# Minibinder variants against elongation factor 1-beta

Target, elongation factor 1-beta from Thermococcus gammatolerans: MSDYNMVAVVKVMPTDPEVNLDELEAKLKEVLPEKFGLAKVEREPIAFGLVALKFYVLAKDEEGYDLDQVLEAFRQVENVESAEVETVSRI

Starting binder: RPPPMDFFSFGALLDIVARHKSREYRRNSLEGLLEEHLPQLFESASSEEQRQAALEFRELIKELLAELRQ

Modelled complex:
Amino acid sequence: MSDYNMVAVVKVMPTDPEVNLDELEAKLKEVLPEKFGLAKVEREPIAFGLVALKFYVLAKDEEGYDLDQVLEAFRQVENVESAEVETVSRI
Amino acid sequence: RPPPMDFFSFGALLDIVARHKSREYRRNSLEGLLEEHLPQLFESASSEEQRQAALEFRELIKELLAELRQ
Repeated sequence: MSDYNMVAVVKVMPTDPEVNLDELEAKLKEVLPEKFGLAKVEREPIAFGLVALKFYVLAKDEEGYDLDQVLEAFRQVENVESAEVETVSRI
Repeated sequence: RPPPMDFFSFGALLDIVARHKSREYRRNSLEGLLEEHLPQLFESASSEEQRQAALEFRELIKELLAELRQ
């Protein structure tokens, strides 16, 4: 389980500024596929009262860790406008 | 001063604010996107595709603001 060697920052934009971020974060943690790790979640103020959630997702540089699995799962959650990989880094 | 906004955040934000029920919120947000954030997006554009996307964002925002004045 200490074999993660990649970190992907997945940026999630809520559908509107009134979305409850605590509830959204909790739901996104629930749907994150179990094979991926989660290092942290940060909140990034964007503009006009909108705040993005940044999920630091742990992965491996190998087949089976396609980040599309994470994006698809996140995009199906209520109150998600968009989910995209912002950066990918080796650790 | 607000941090630079990347292209996908800008696009998502534009969709979000354009659909907000408050006319005043939509107007203020679209004006801010046009005046404060879009110039930074142009400065950060590194490809013809990104530059074209910024031009399209600009035209859409202008259209939405014009509709709010009716």

Every structure and binding outcome here is computed, and none is measured.

## Step 1

The binder is altered by Phe8→Gln and Asp15→Arg in helix 1 and Leu55→Arg in helix 3. Its predicted grip loosens. Gln8 still lies against target Glu84, Arg15 forms a salt bridge with target Glu81, and position 55 stays off the interface. Elsewhere, binder Arg19 gains a hydrogen bond to the backbone of target Thr15, but contacts with target Ile46, Met13 and Glu18 are lost. No single mutation can be blamed, and the start remains the incumbent.

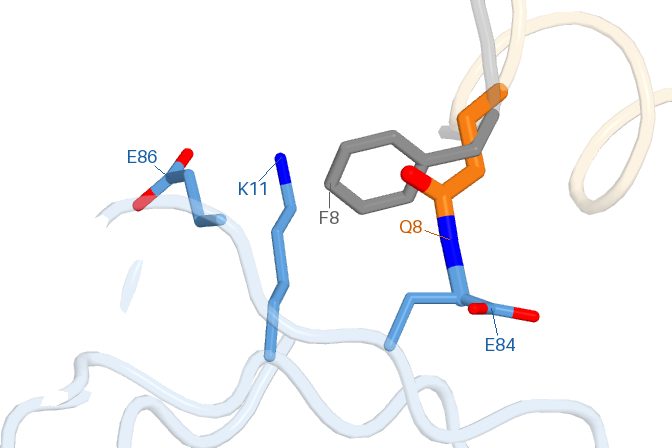
Phe8→Gln near target Lys11, Glu84 and Glu86, with the old side chain gray, the new one orange and target residues blue. The close-ups each come from a single predicted structure, whose polar contacts are dashed; only those that persist from model to model count as bonds in the text.

## Step 2

Combining Ser9→Val, Leu13→Ile and Ile16→Gln in helix 1 makes predicted binding far weaker. The complex cannot be modelled reliably, so the new contacts are unknown. Valine lacks the hydroxyl that Ser9 offers target Lys11, and glutamine puts a polar group where Ile16 meets target Met13 and Leu50. Either could contribute.

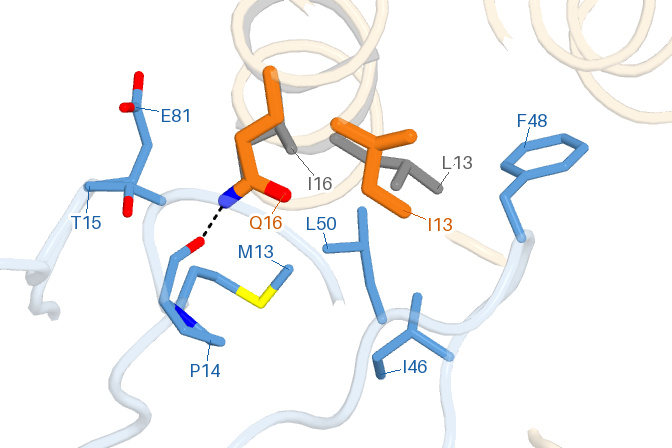
Ile16→Gln and Leu13→Ile near target Met13, Thr15, Phe48 and Leu50.

## Step 3

Following Phe8→Asn in helix 1 and Ser29→Leu and Gly32→Met in helix 2, the target is expected to be bound far worse than by the incumbent. No dependable binding geometry emerges. In the incumbent, Phe8 rests on target Glu84, while the small Ser29 and Gly32 lie beside target Phe48. Enlarging both may crowd that ring.

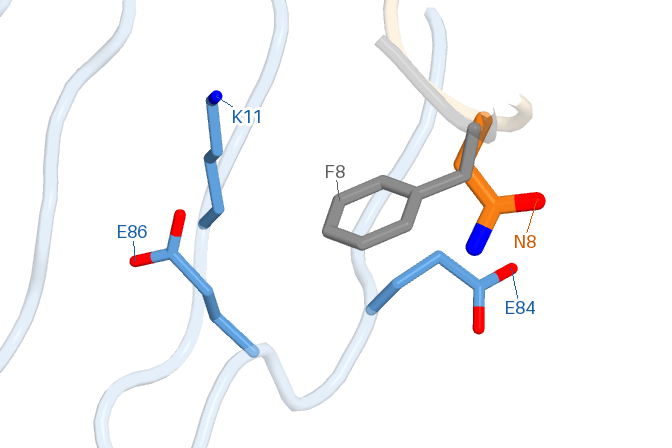
Phe8→Asn near target Lys11, Glu84 and Glu86.

## Step 4

The next entry is His20→Asn in the loop after helix 1, with Tyr25→Ile and Leu33→Val in helix 2. Computed affinity worsens. Val33 still reaches target Phe48, but Asn20 gives up target Pro17 and Glu18. Ile25 loses tyrosine's packing against target Pro17 and Phe48, along with its hydrogen bond to the Phe48 backbone. The shorter side chains plausibly leave these target loops less well held.

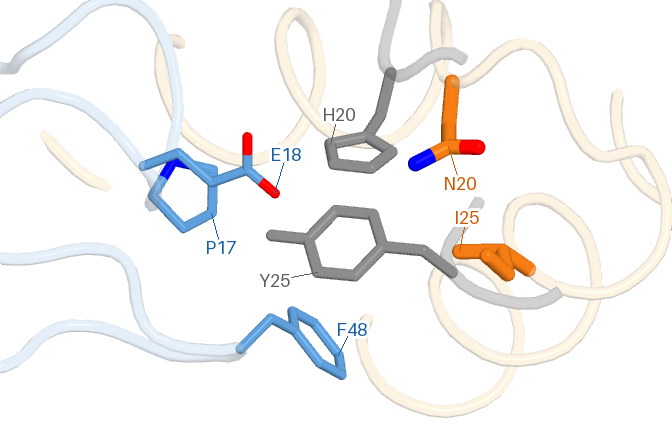
Tyr25→Ile and His20→Asn near target Pro17, Glu18 and Phe48.

## Step 5

Met5→Tyr, in the loop before helix 1, is a predicted loss for binding. Flexible methionine lies against target Ile46, whereas tyrosine finds no lasting partner. Binder Leu13 and Val17 gain hydrophobic contacts, but Ser9 loses its hydrogen bond to target Lys11 and Ala12 leaves target Met13, suggesting that the helix shifts.

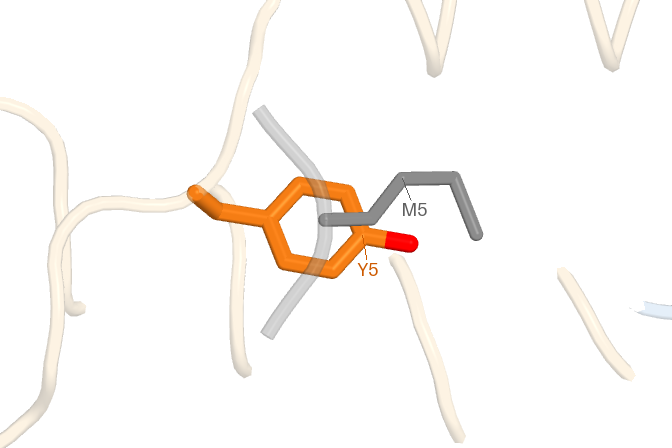
Met5→Tyr, with the old binder laid onto the new pose.

## Step 6

The binder takes Asp15→Arg alone, and its modelled grip tightens slightly. Aspartate holds a negative charge near target Glu81, and arginine replaces that likely repulsion with a salt bridge. This variant becomes the incumbent. The loss in step 1 therefore seems to involve the accompanying mutations.

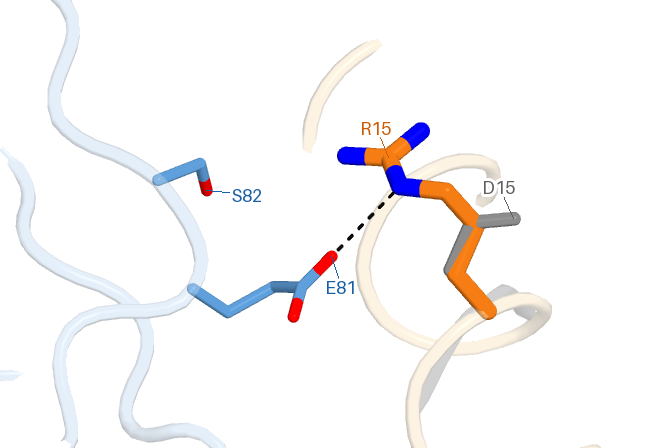
Asp15→Arg near target Glu81 and Ser82.

## Step 7

Together, Ser9→Met, Leu13→Met and His20→Leu make predicted binding weaker. The methionine at binder position 13 spreads beyond target Phe48 and Leu50 to Met13, Ile46 and Ala47. However, Met9 and Leu20 cannot keep the hydrogen bonds to target Lys11 and Glu18, and binder Phe8 and Ala12 lose packing. Broader hydrophobic contact apparently fails to compensate.

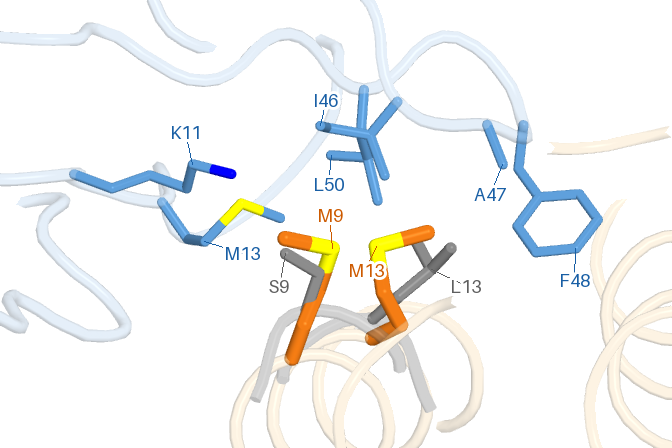
Leu13→Met and Ser9→Met near target Lys11, Ile46, Phe48 and Leu50.

## Step 8

After Leu33→Ile in helix 2, the target is predicted to be held less well than by the incumbent. Both isomers touch target Phe48, but surrounding contacts rearrange. Some form, while binder Leu13 leaves target Leu50 and Tyr25 leaves target Pro17. Branching next to the backbone, shared by valine in step 4, may fit poorly here.

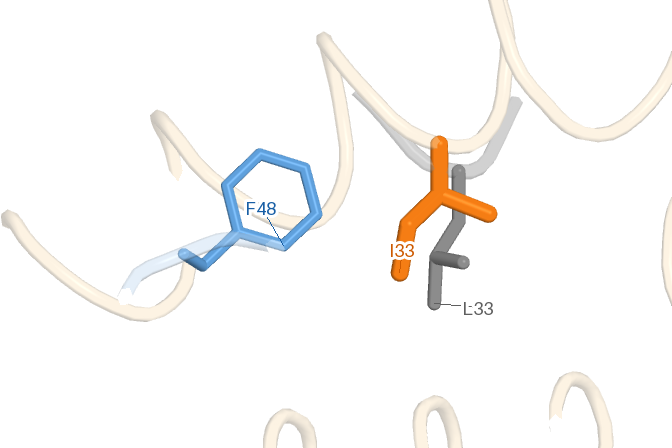
Leu33→Ile beside target Phe48.

## Step 9

Phe8→Thr is entered in helix 1. Computed affinity is about maintained, and the incumbent stays. Its phenyl ring covers target Met13, Ser82 and Glu84, whereas threonine only grazes Glu84. Binder His20 also loses its hydrogen bond to target Glu18. Neither the ring nor that bond appears essential.

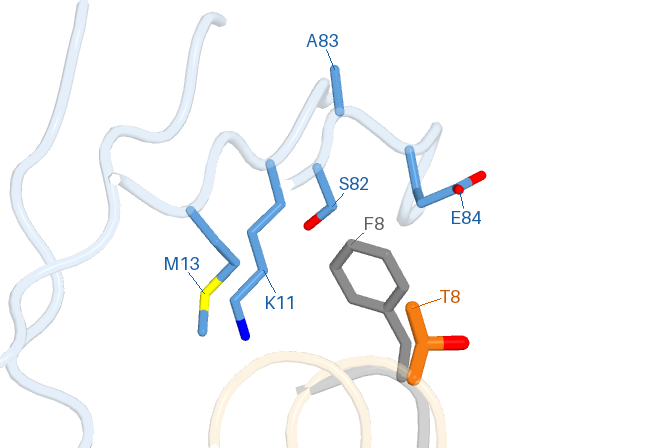
Phe8→Thr near target Met13, Ser82 and Glu84.

## Step 10

Gly32→Ala in helix 2 is roughly binding-neutral in the prediction and is not kept. The added methyl turns a glancing contact with target Phe48 into proper packing. Meanwhile, binder His37 loses that ring and His20 leaves target Pro17 and Glu18, so gains and losses may cancel.

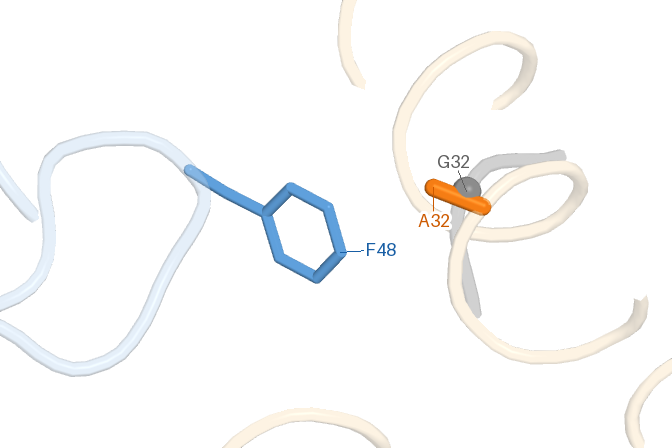
Gly32→Ala beside target Phe48.

## Step 11

The binder is altered by Ser9→Phe, Leu13→Phe and Tyr25→Glu. Its predicted grip loosens greatly, and its placement on the target becomes uncertain. Position 9 loses its hydroxyl for target Lys11, position 13 brings extra bulk toward target Phe48 and Leu50, and a charge replaces the ring that lies on target Pro17. Any of these could disrupt the fit.

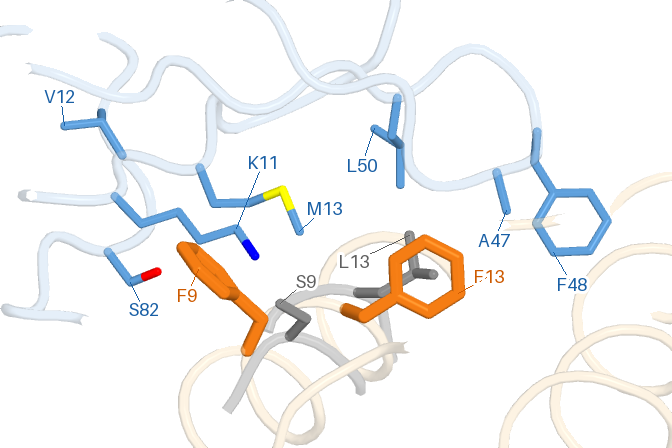
Leu13→Phe and Ser9→Phe near target Lys11, Met13, Phe48 and Leu50.

## Step 12

Leu13→Val in helix 1 makes predicted binding stronger and joins Arg15 in the incumbent. Valine touches target Phe48 and Leu50 just as leucine does, so the contacts do not explain the gain. A more compact hydrophobic side chain may let the helix settle better.

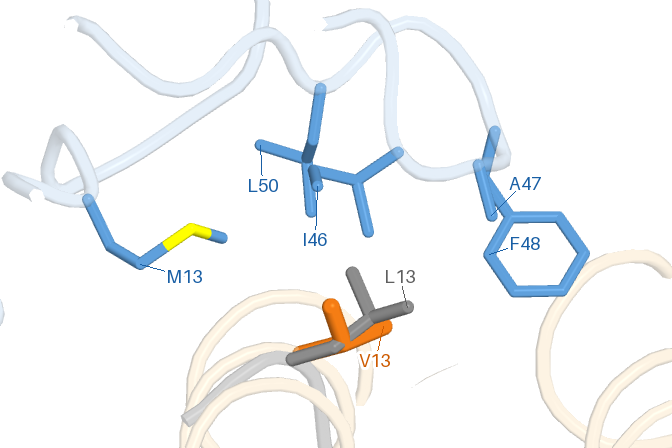
Leu13→Val near target Ile46, Phe48 and Leu50.

## Step 13

Following Phe8→Gln and Ser9→Thr in helix 1 and Arg27→Ile in helix 2, the target is expected to be bound better than by the incumbent. All three are carried forward. Thr9 preserves the hydrogen bond to target Lys11 and, with its extra methyl, adds packing against target Ile46. Gln8 retains only target Glu84 from the ring's broad footprint, and position 27 stays off the interface. Threonine offers a plausible explanation, but its effect is not isolated.

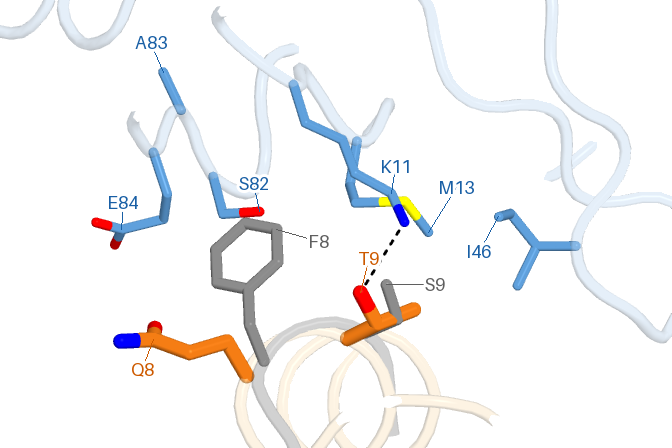
Phe8→Gln and Ser9→Thr near target Lys11, Ile46 and Glu84.

## Step 14

Arg19→His is entered in helix 1. Modelled affinity holds about level, and the incumbent is retained. Histidine loses the salt bridge to target Glu81 and finds no replacement. Binder Arg15 still pairs with that glutamate, which may make the second bridge dispensable.

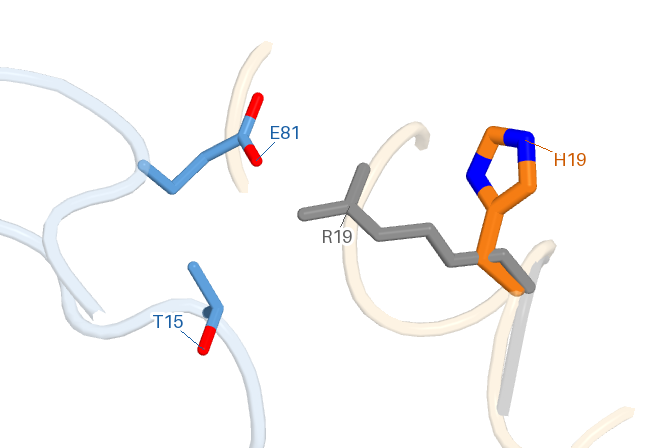
Arg19→His near target Thr15 and Glu81.

## Step 15

The combination of Asn28→Arg and His37→Tyr in helix 2 with Leu60→Lys in helix 3 is predicted to be roughly binding-neutral, and is not adopted. Tyr37 keeps target Phe48 and adds Ala47, while positions 28 and 60 make no lasting target contact. Packing against target Ile46 and Met13 is reduced, but binder Asp6 also moves away from the like charge of target Glu86. These effects may offset one another.

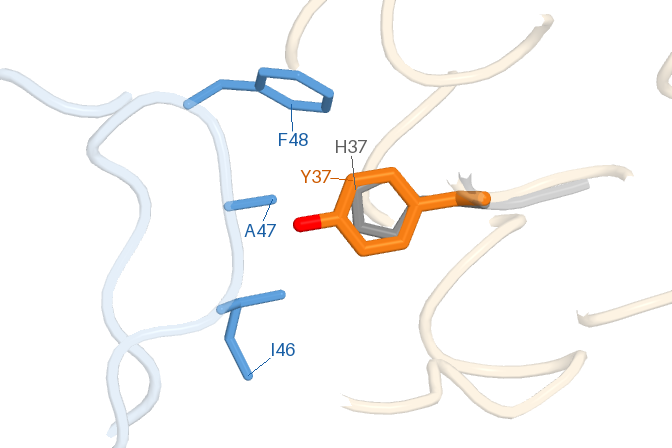
His37→Tyr near target Ile46, Ala47 and Phe48.

## What the predictions favor

The best design comes from step 13 and carries Phe8→Gln, Ser9→Thr, Leu13→Val, Asp15→Arg and Arg27→Ile. It is predicted to bind far better than the start, with a confidently modelled interface.

Final sequence: RPPPMDFQTFGAVLRIVARHKSREYRINSLEGLLEEHLPQLFESASSEEQRQAALEFRELIKELLAELRQ

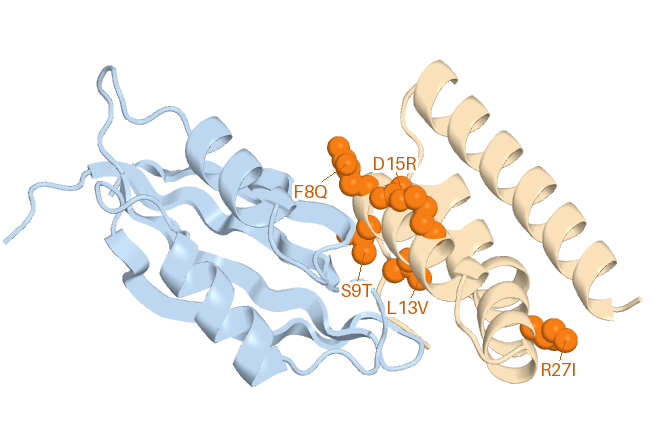
The final complex, with the target pale blue, the binder pale orange and side chains that differ from the start as orange spheres.

The predictions favor a closely fitted hydrophobic surface around target Phe48 and Leu50. Binder position 13 does best with compact valine, and position 33 prefers leucine to isoleucine. Binder Ile16 covers target Met13 and Leu50, Tyr25 spans target Pro17 and Phe48, and Ser29 provides a small neighbor for that ring, although these three are varied only in combinations. At binder position 5, methionine suits target Ile46 better than tyrosine.

Among polar contacts, the predictions favor arginine at binder position 15, facing target Glu81, and probably a small hydroxyl-bearing residue at 9, facing target Lys11. Binder positions 8, 19 and 32 tolerate the single mutations tried. The results argue against an acid at 15, and against combinations that add bulk at 9 and 13, crowd 29 and 32, or remove the rings at 20 and 25.